User: Which surface of the GatB/YqeY domain-containing protein from Candidatus Nomurabacteria does this 75-residue minibinder cover?

Target: MLHEQVKNGVKEAMLAKDAGLLKARRNILAAFTNELVAQKRKPIESLSDEEALKVIERMVKKAKKAIEMFKQGGRADLVAEEEAEIKIFESYLSR

Starting binder: SKFEEELIDAYMKLLDIYLKIQEKVERLEREMREEEDDEEEEEEIEEEIKNSKYLLVFLENLLNKFEMFIFEVIE

Reply: A mostly helical face, where the target's nonpolar V10, M14, L15, L22, L29, A30 and V37 lie among the positive charges of K7, K11, K17, R26 and K40. The binder's first helix runs along it, while the second meets the region around target M14, K17 and R26. All structures here are computed, and every verdict on binding comes from calculation rather than measurement.

User: What happens to the binder with I8→W, E26→Y, I70→L and I74→Q?

Reply: Computed binding goes down sharply. Originally, I8 rests against target K11, M14 and L15, E26 against N34 and V37, I70 against M14, and I74 against K17. The mutant has no reliable placement. Its new aromatic rings may crowd the interface, but the four substitutions cannot be separated.

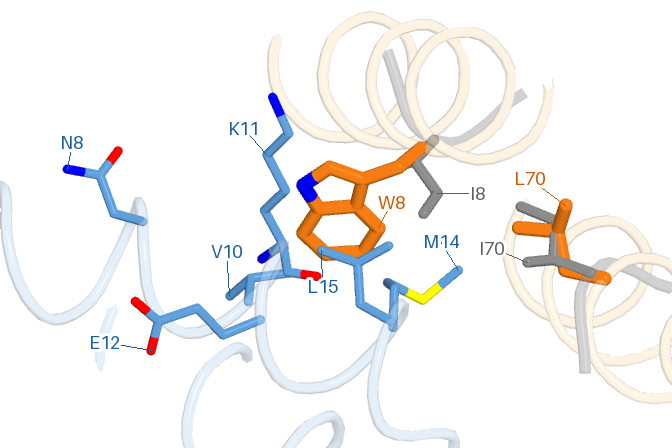
I8→W and I70→L on the earlier pose near target K11, M14 and L15, with old side chains gray, new ones orange and target residues blue. Here and below, any dashes link polar atoms that lie close in one sampled model; a bond that most other predictions lack is treated as absent in the text.

User: And I74→L alone?

Reply: Computed binding goes up, making this the parent sequence. Leucine keeps the backbone hydrogen bond to target K17 but loses the packing against it. Binder I8 also leaves target K11, and binder L15 leaves R26, so these contacts don't explain the gain.

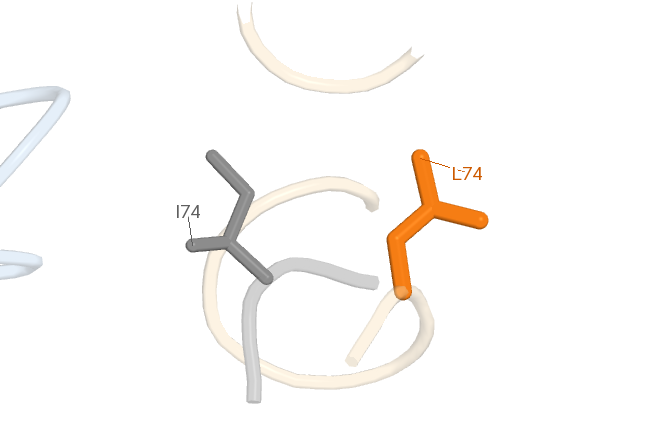
I74→L, with the old binder laid onto the new pose.

User: What about E4→D, L15→I, E34→A and E75→R?

Reply: Computed binding goes down a long way. Binder positions 4 and 34 lose salt bridges to target K17 and K40, position 15 trades V10 for R26, and position 75 still only grazes K17. Binder D9's bridge to K11 also disappears. Losing charge pairs on so positive a surface is a plausible cause.

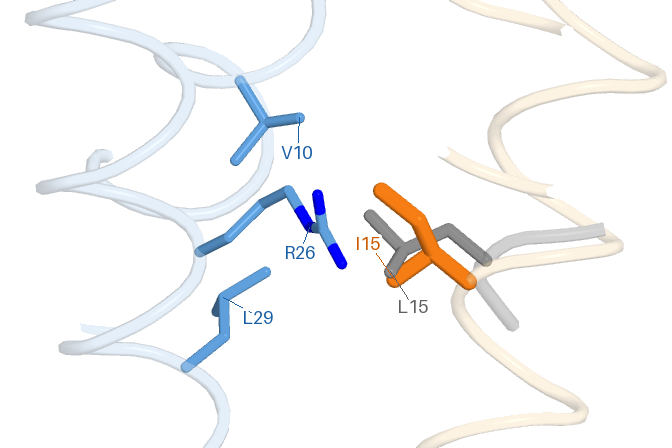
L15→I beside target V10, R26 and L29.

User: How do I8→L, E23→A, R30→I and F71→A fare?

Reply: They raise computed binding, and all four enter the parent sequence. L8 adds target K11 to its contacts with M14 and L15. The others shed contacts: A23 keeps P43 but loses T33 and V37, I30 only brushes V37 and A38, and A71 gives up phenylalanine's packing on M14, K17, D18 and A19. Meanwhile, binder N64 gains a hydrogen bond and E67 a salt bridge to target R26. These may offset the losses, though no single substitution can be credited.

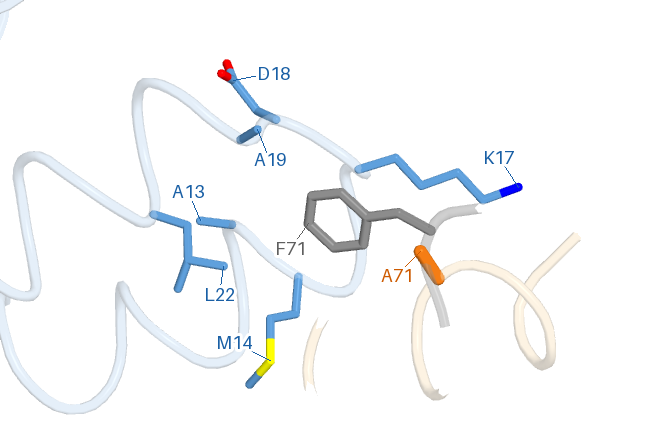
F71→A near target M14, K17, D18 and A19.

User: What if A23→E is paired with E26→L?

Reply: The result is a large drop in computed binding. E23 regains target V37 and L26 keeps glutamate's contacts with N34 and V37, while binder E60 loses a salt bridge to R26. The local packing doesn't account for the drop.

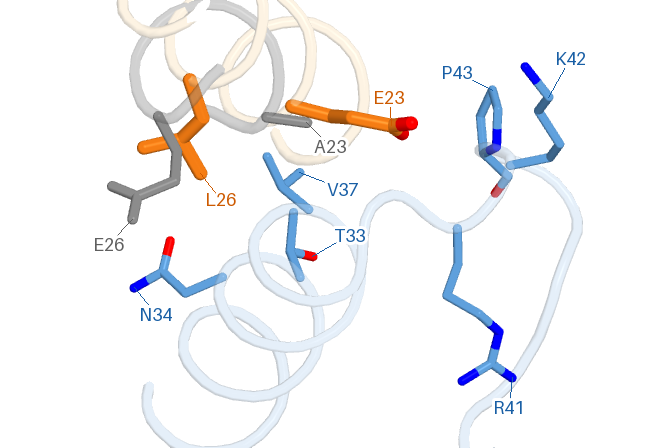
A23→E and E26→L beside target N34, V37 and P43.

User: L19→Y with E67→D?

Reply: Computed binding falls steeply. In the parent sequence, L19 sits against target L29, and E67 touches target L22 and pairs with R26. No dependable pose emerges for the mutant. Tyrosine may be too bulky, or aspartate too short to reach the arginine.

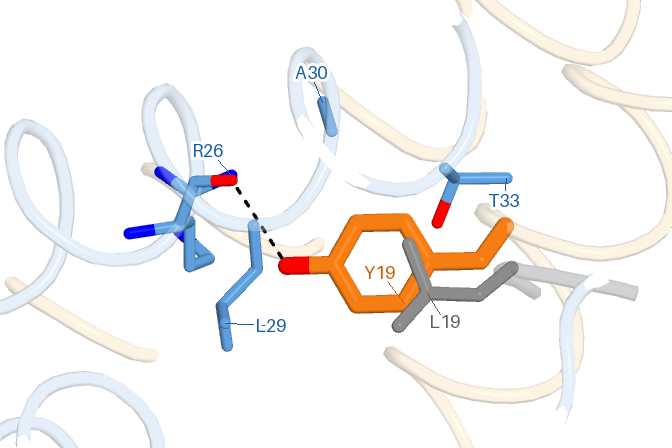
L19→Y near target R26, L29, A30 and T33.

User: What do L8→N and E75→R do?

Reply: They send computed binding far down. N8 keeps only target M14, losing K11 and L15, and binder D16's salt bridge to K7 goes too. Position 75 hardly meets K17 either way, so suspicion falls on the polar asparagine in a greasy patch.

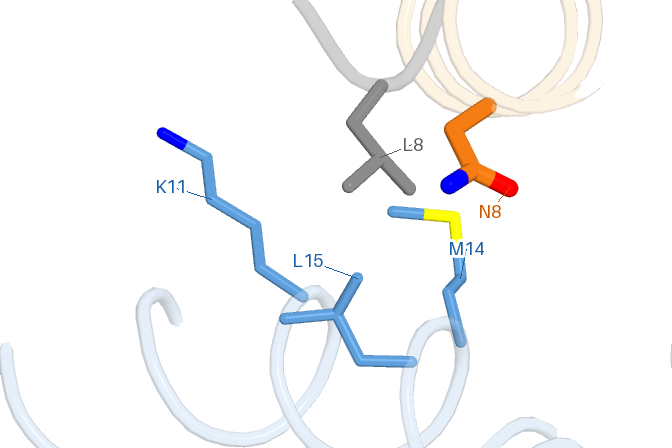
L8→N beside target K11, M14 and L15.

User: And I21→T?

Reply: Computed binding holds about steady. Neither side chain has a lasting contact with the target, and the parent sequence stays.

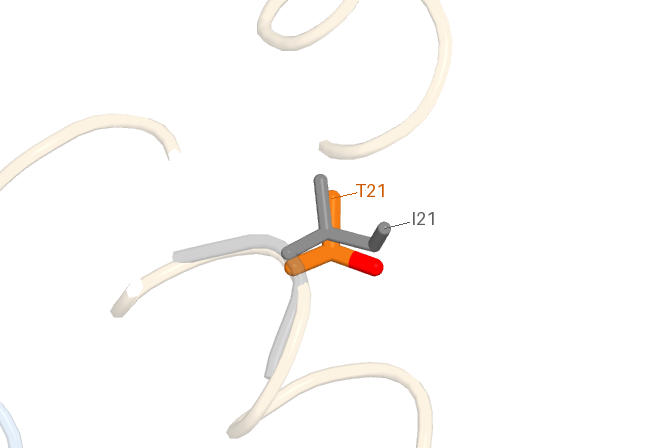
I21→T, with no target residue close by.

User: How about E36→P?

Reply: There is little change in computed binding. This binder loop position is off the interface before and after, and loops often accommodate proline better than helices do. It is not carried forward.

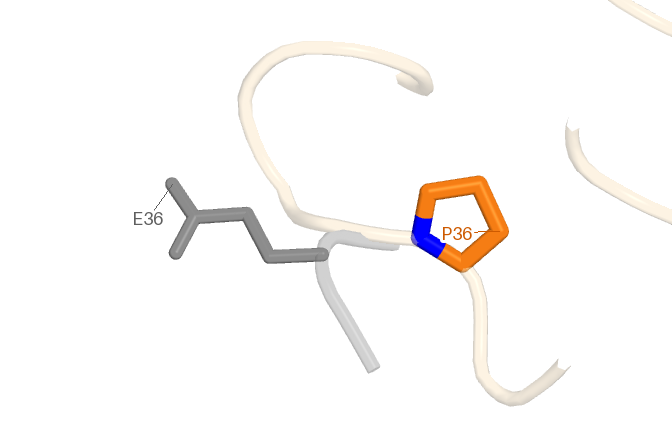
E36→P, with the old binder laid onto the new pose.

User: What about L19→Q, E26→D, R27→Y and E67→D?

Reply: Computed binding goes down heavily. Three of these alter established contacts: L19 with target L29, E26 with N34 and V37, and E67 with target L22 and R26. Binder R27 only skims V37. The mutant's placement is uncertain, but a polar residue at 19 and shorter acids could each contribute.

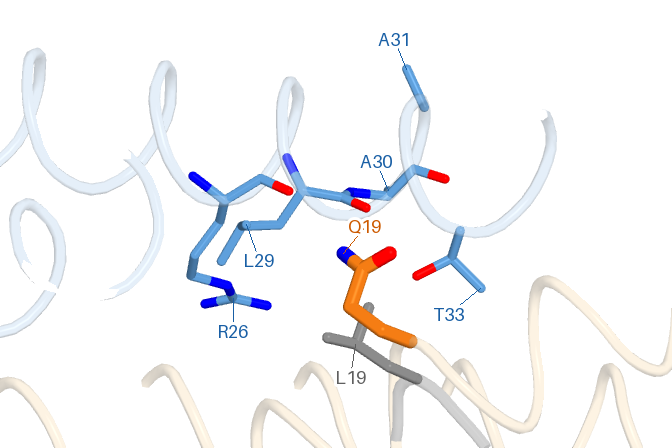
L19→Q on the earlier pose, near target L29, A30 and T33.

User: Does E72→R matter?

Reply: Computed binding is essentially unchanged. Despite the charge reversal, neither residue engages the target, and the parent sequence keeps E72.

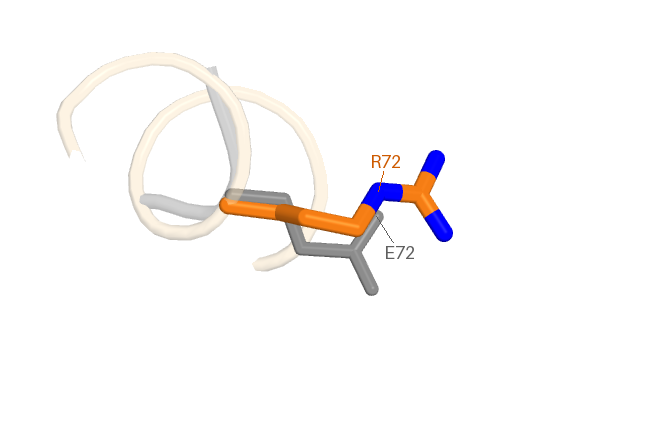
E72→R, with no target residue nearby.

User: And L19→I, E26→L, E67→R and A71→R?

Reply: Down goes computed binding, by a wide margin. With no trustworthy pose, the old contacts of binder L19, E26 and E67 cannot be followed. R67 replaces an acid paired with target R26, and R71 adds positive charge near K17, so repulsion is one possibility.

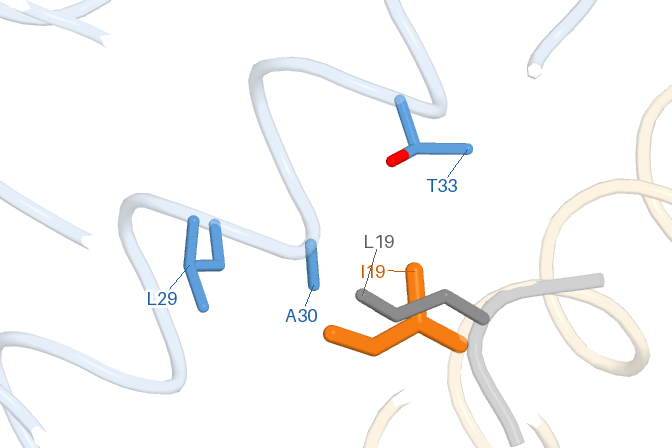
L19→I beside target L29, A30 and T33.

User: What does L19→A do by itself?

Reply: It lowers computed binding greatly. Position 19 leaves target L29 for A30, T33 and a backbone hydrogen bond to N34. Binder M12 and L15 move onto L29, and D16 loses K7. The helix appears to shift, suggesting that leucine's size and shape hold it in register, which also fits the tyrosine, glutamine and isoleucine mutants.

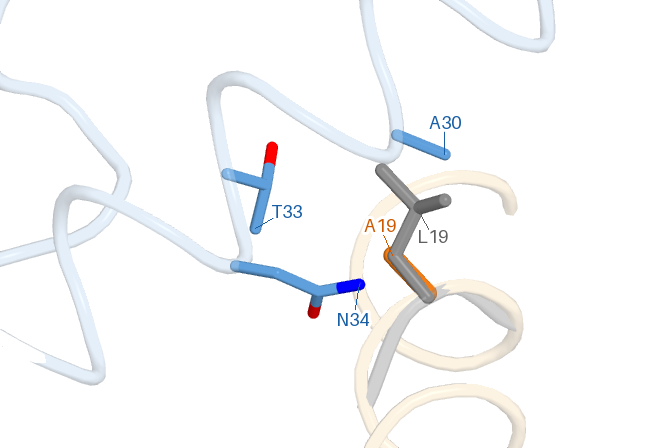
L19→A near target A30, T33 and N34, with the old binder laid onto the new pose.

User: L8→D together with L19→Y?

Reply: Computed binding suffers a large fall. The leucines covered target K11, M14 and L15 and, farther along, L29. Without them the binder cannot be placed with confidence, perhaps because two nonpolar anchors are disturbed at once.

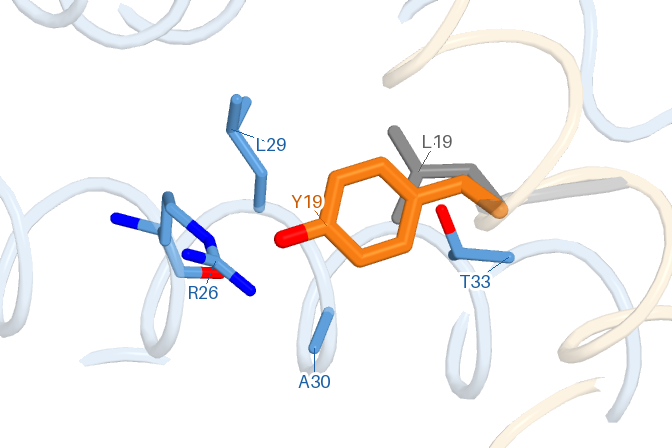
L19→Y on the earlier pose, near target R26, L29, A30 and T33.

User: What about L8→Y, D16→Y, A71→G and E75→M?

Reply: This mutant's computed binding is far lower, and its pose is unresolved. Tyrosine is bulkier than L8 and cannot reproduce D16's salt bridge to target K7. Positions 71 and 75 had little contact with K17, though glycine can weaken a helix. The cause is not isolated.

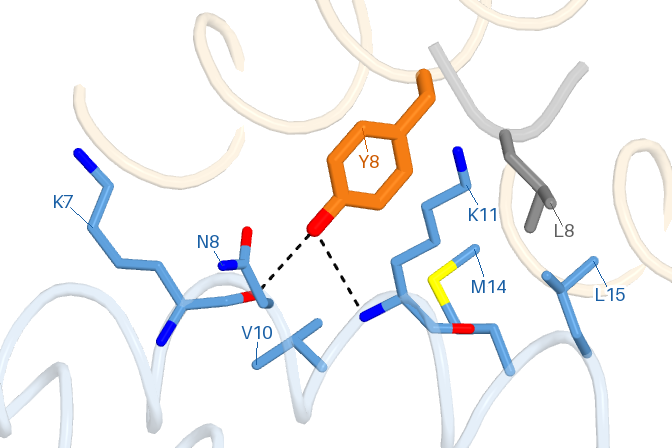
L8→Y near target K11, M14 and L15.

User: And L8→D on its own?

Reply: Computed binding goes down markedly. Like asparagine, aspartate retains only target M14, and it forms no salt bridge with nearby K11. Binder E60 also loses R26. Taken with the tryptophan and tyrosine mutants, this suggests position 8 needs a medium-sized aliphatic side chain.

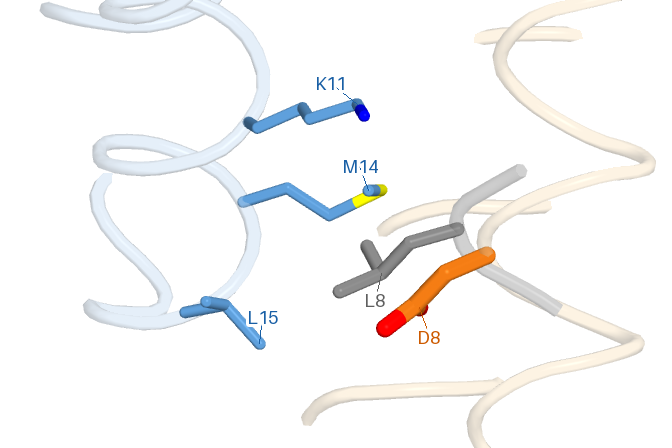
L8→D beside target K11, M14 and L15.

User: What comes of Q22→L and E60→N?

Reply: Computed binding goes up, and both join the parent sequence. Binder L22 still lies against target A30, giving up glutamine's hydrogen bonds to N34 and the A30 backbone. N60 holds R26 by a hydrogen bond instead of a salt bridge, and binder E34 pairs with K40 again. Leucine may suit the small nonpolar A30, but either substitution could be responsible.

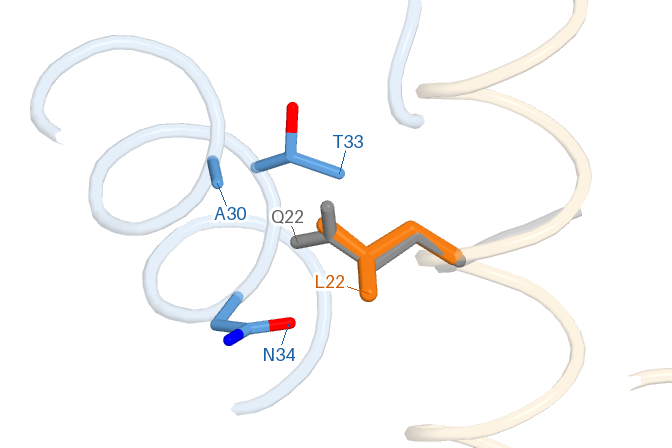
Q22→L beside target A30, T33 and N34.

User: How do I21→T and E46→Q compare?

Reply: Computed binding stays about level. Neither position holds the target before or after, although binder E26 slips off N34. Neither substitution is kept.

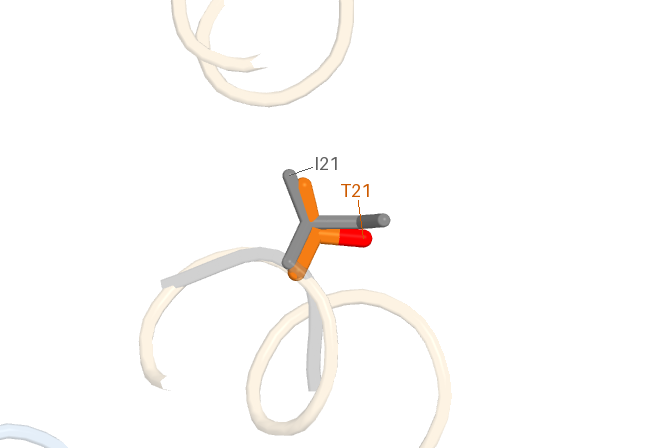
I21→T, with no target residue within close range.

User: Which design is best overall?

Reply: The one carrying I8→L, Q22→L, E23→A, R30→I, E60→N, F71→A and I74→L. Its computed binding is far above the starting design's, and its interface is predicted with confidence.

Final binder: SKFEEELLDAYMKLLDIYLKILAKVERLEIEMREEEDDEEEEEEIEEEIKNSKYLLVFLNNLLNKFEMFIAEVLE

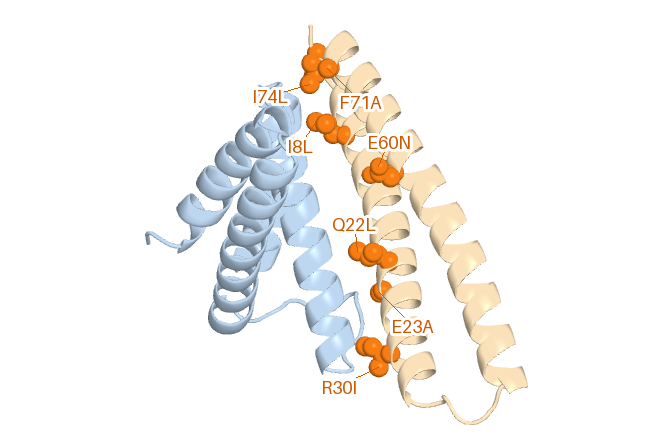
The final complex, with the target pale blue, the binder pale orange and substituted side chains as orange spheres.

User: So what does this target want from a binder?

Reply: The predictions favor a nonpolar stripe along the first helix. The clearest requirements are a medium aliphatic residue at binder position 8, against target K11, M14 and L15, and leucine at 19, against L29. Binder Y11, M12, L15 and L22 fill out the stripe, and L74 on the second helix reaches target L15 and K17.

Around it, the favored design pairs binder D9, D16 and E34 with target K11, K7 and K40, and surrounds target R26 with N60, L63, N64 and E67. Binder E26 and E67 look worth keeping, though neither was changed alone. Positions 21, 36, 46 and 72 tolerate the substitutions tried.

The predictions argue against polar residues at 8 and alanine at 19. Less certainly, they disfavor large rings at either position and the loss of acids facing the target's positive charges.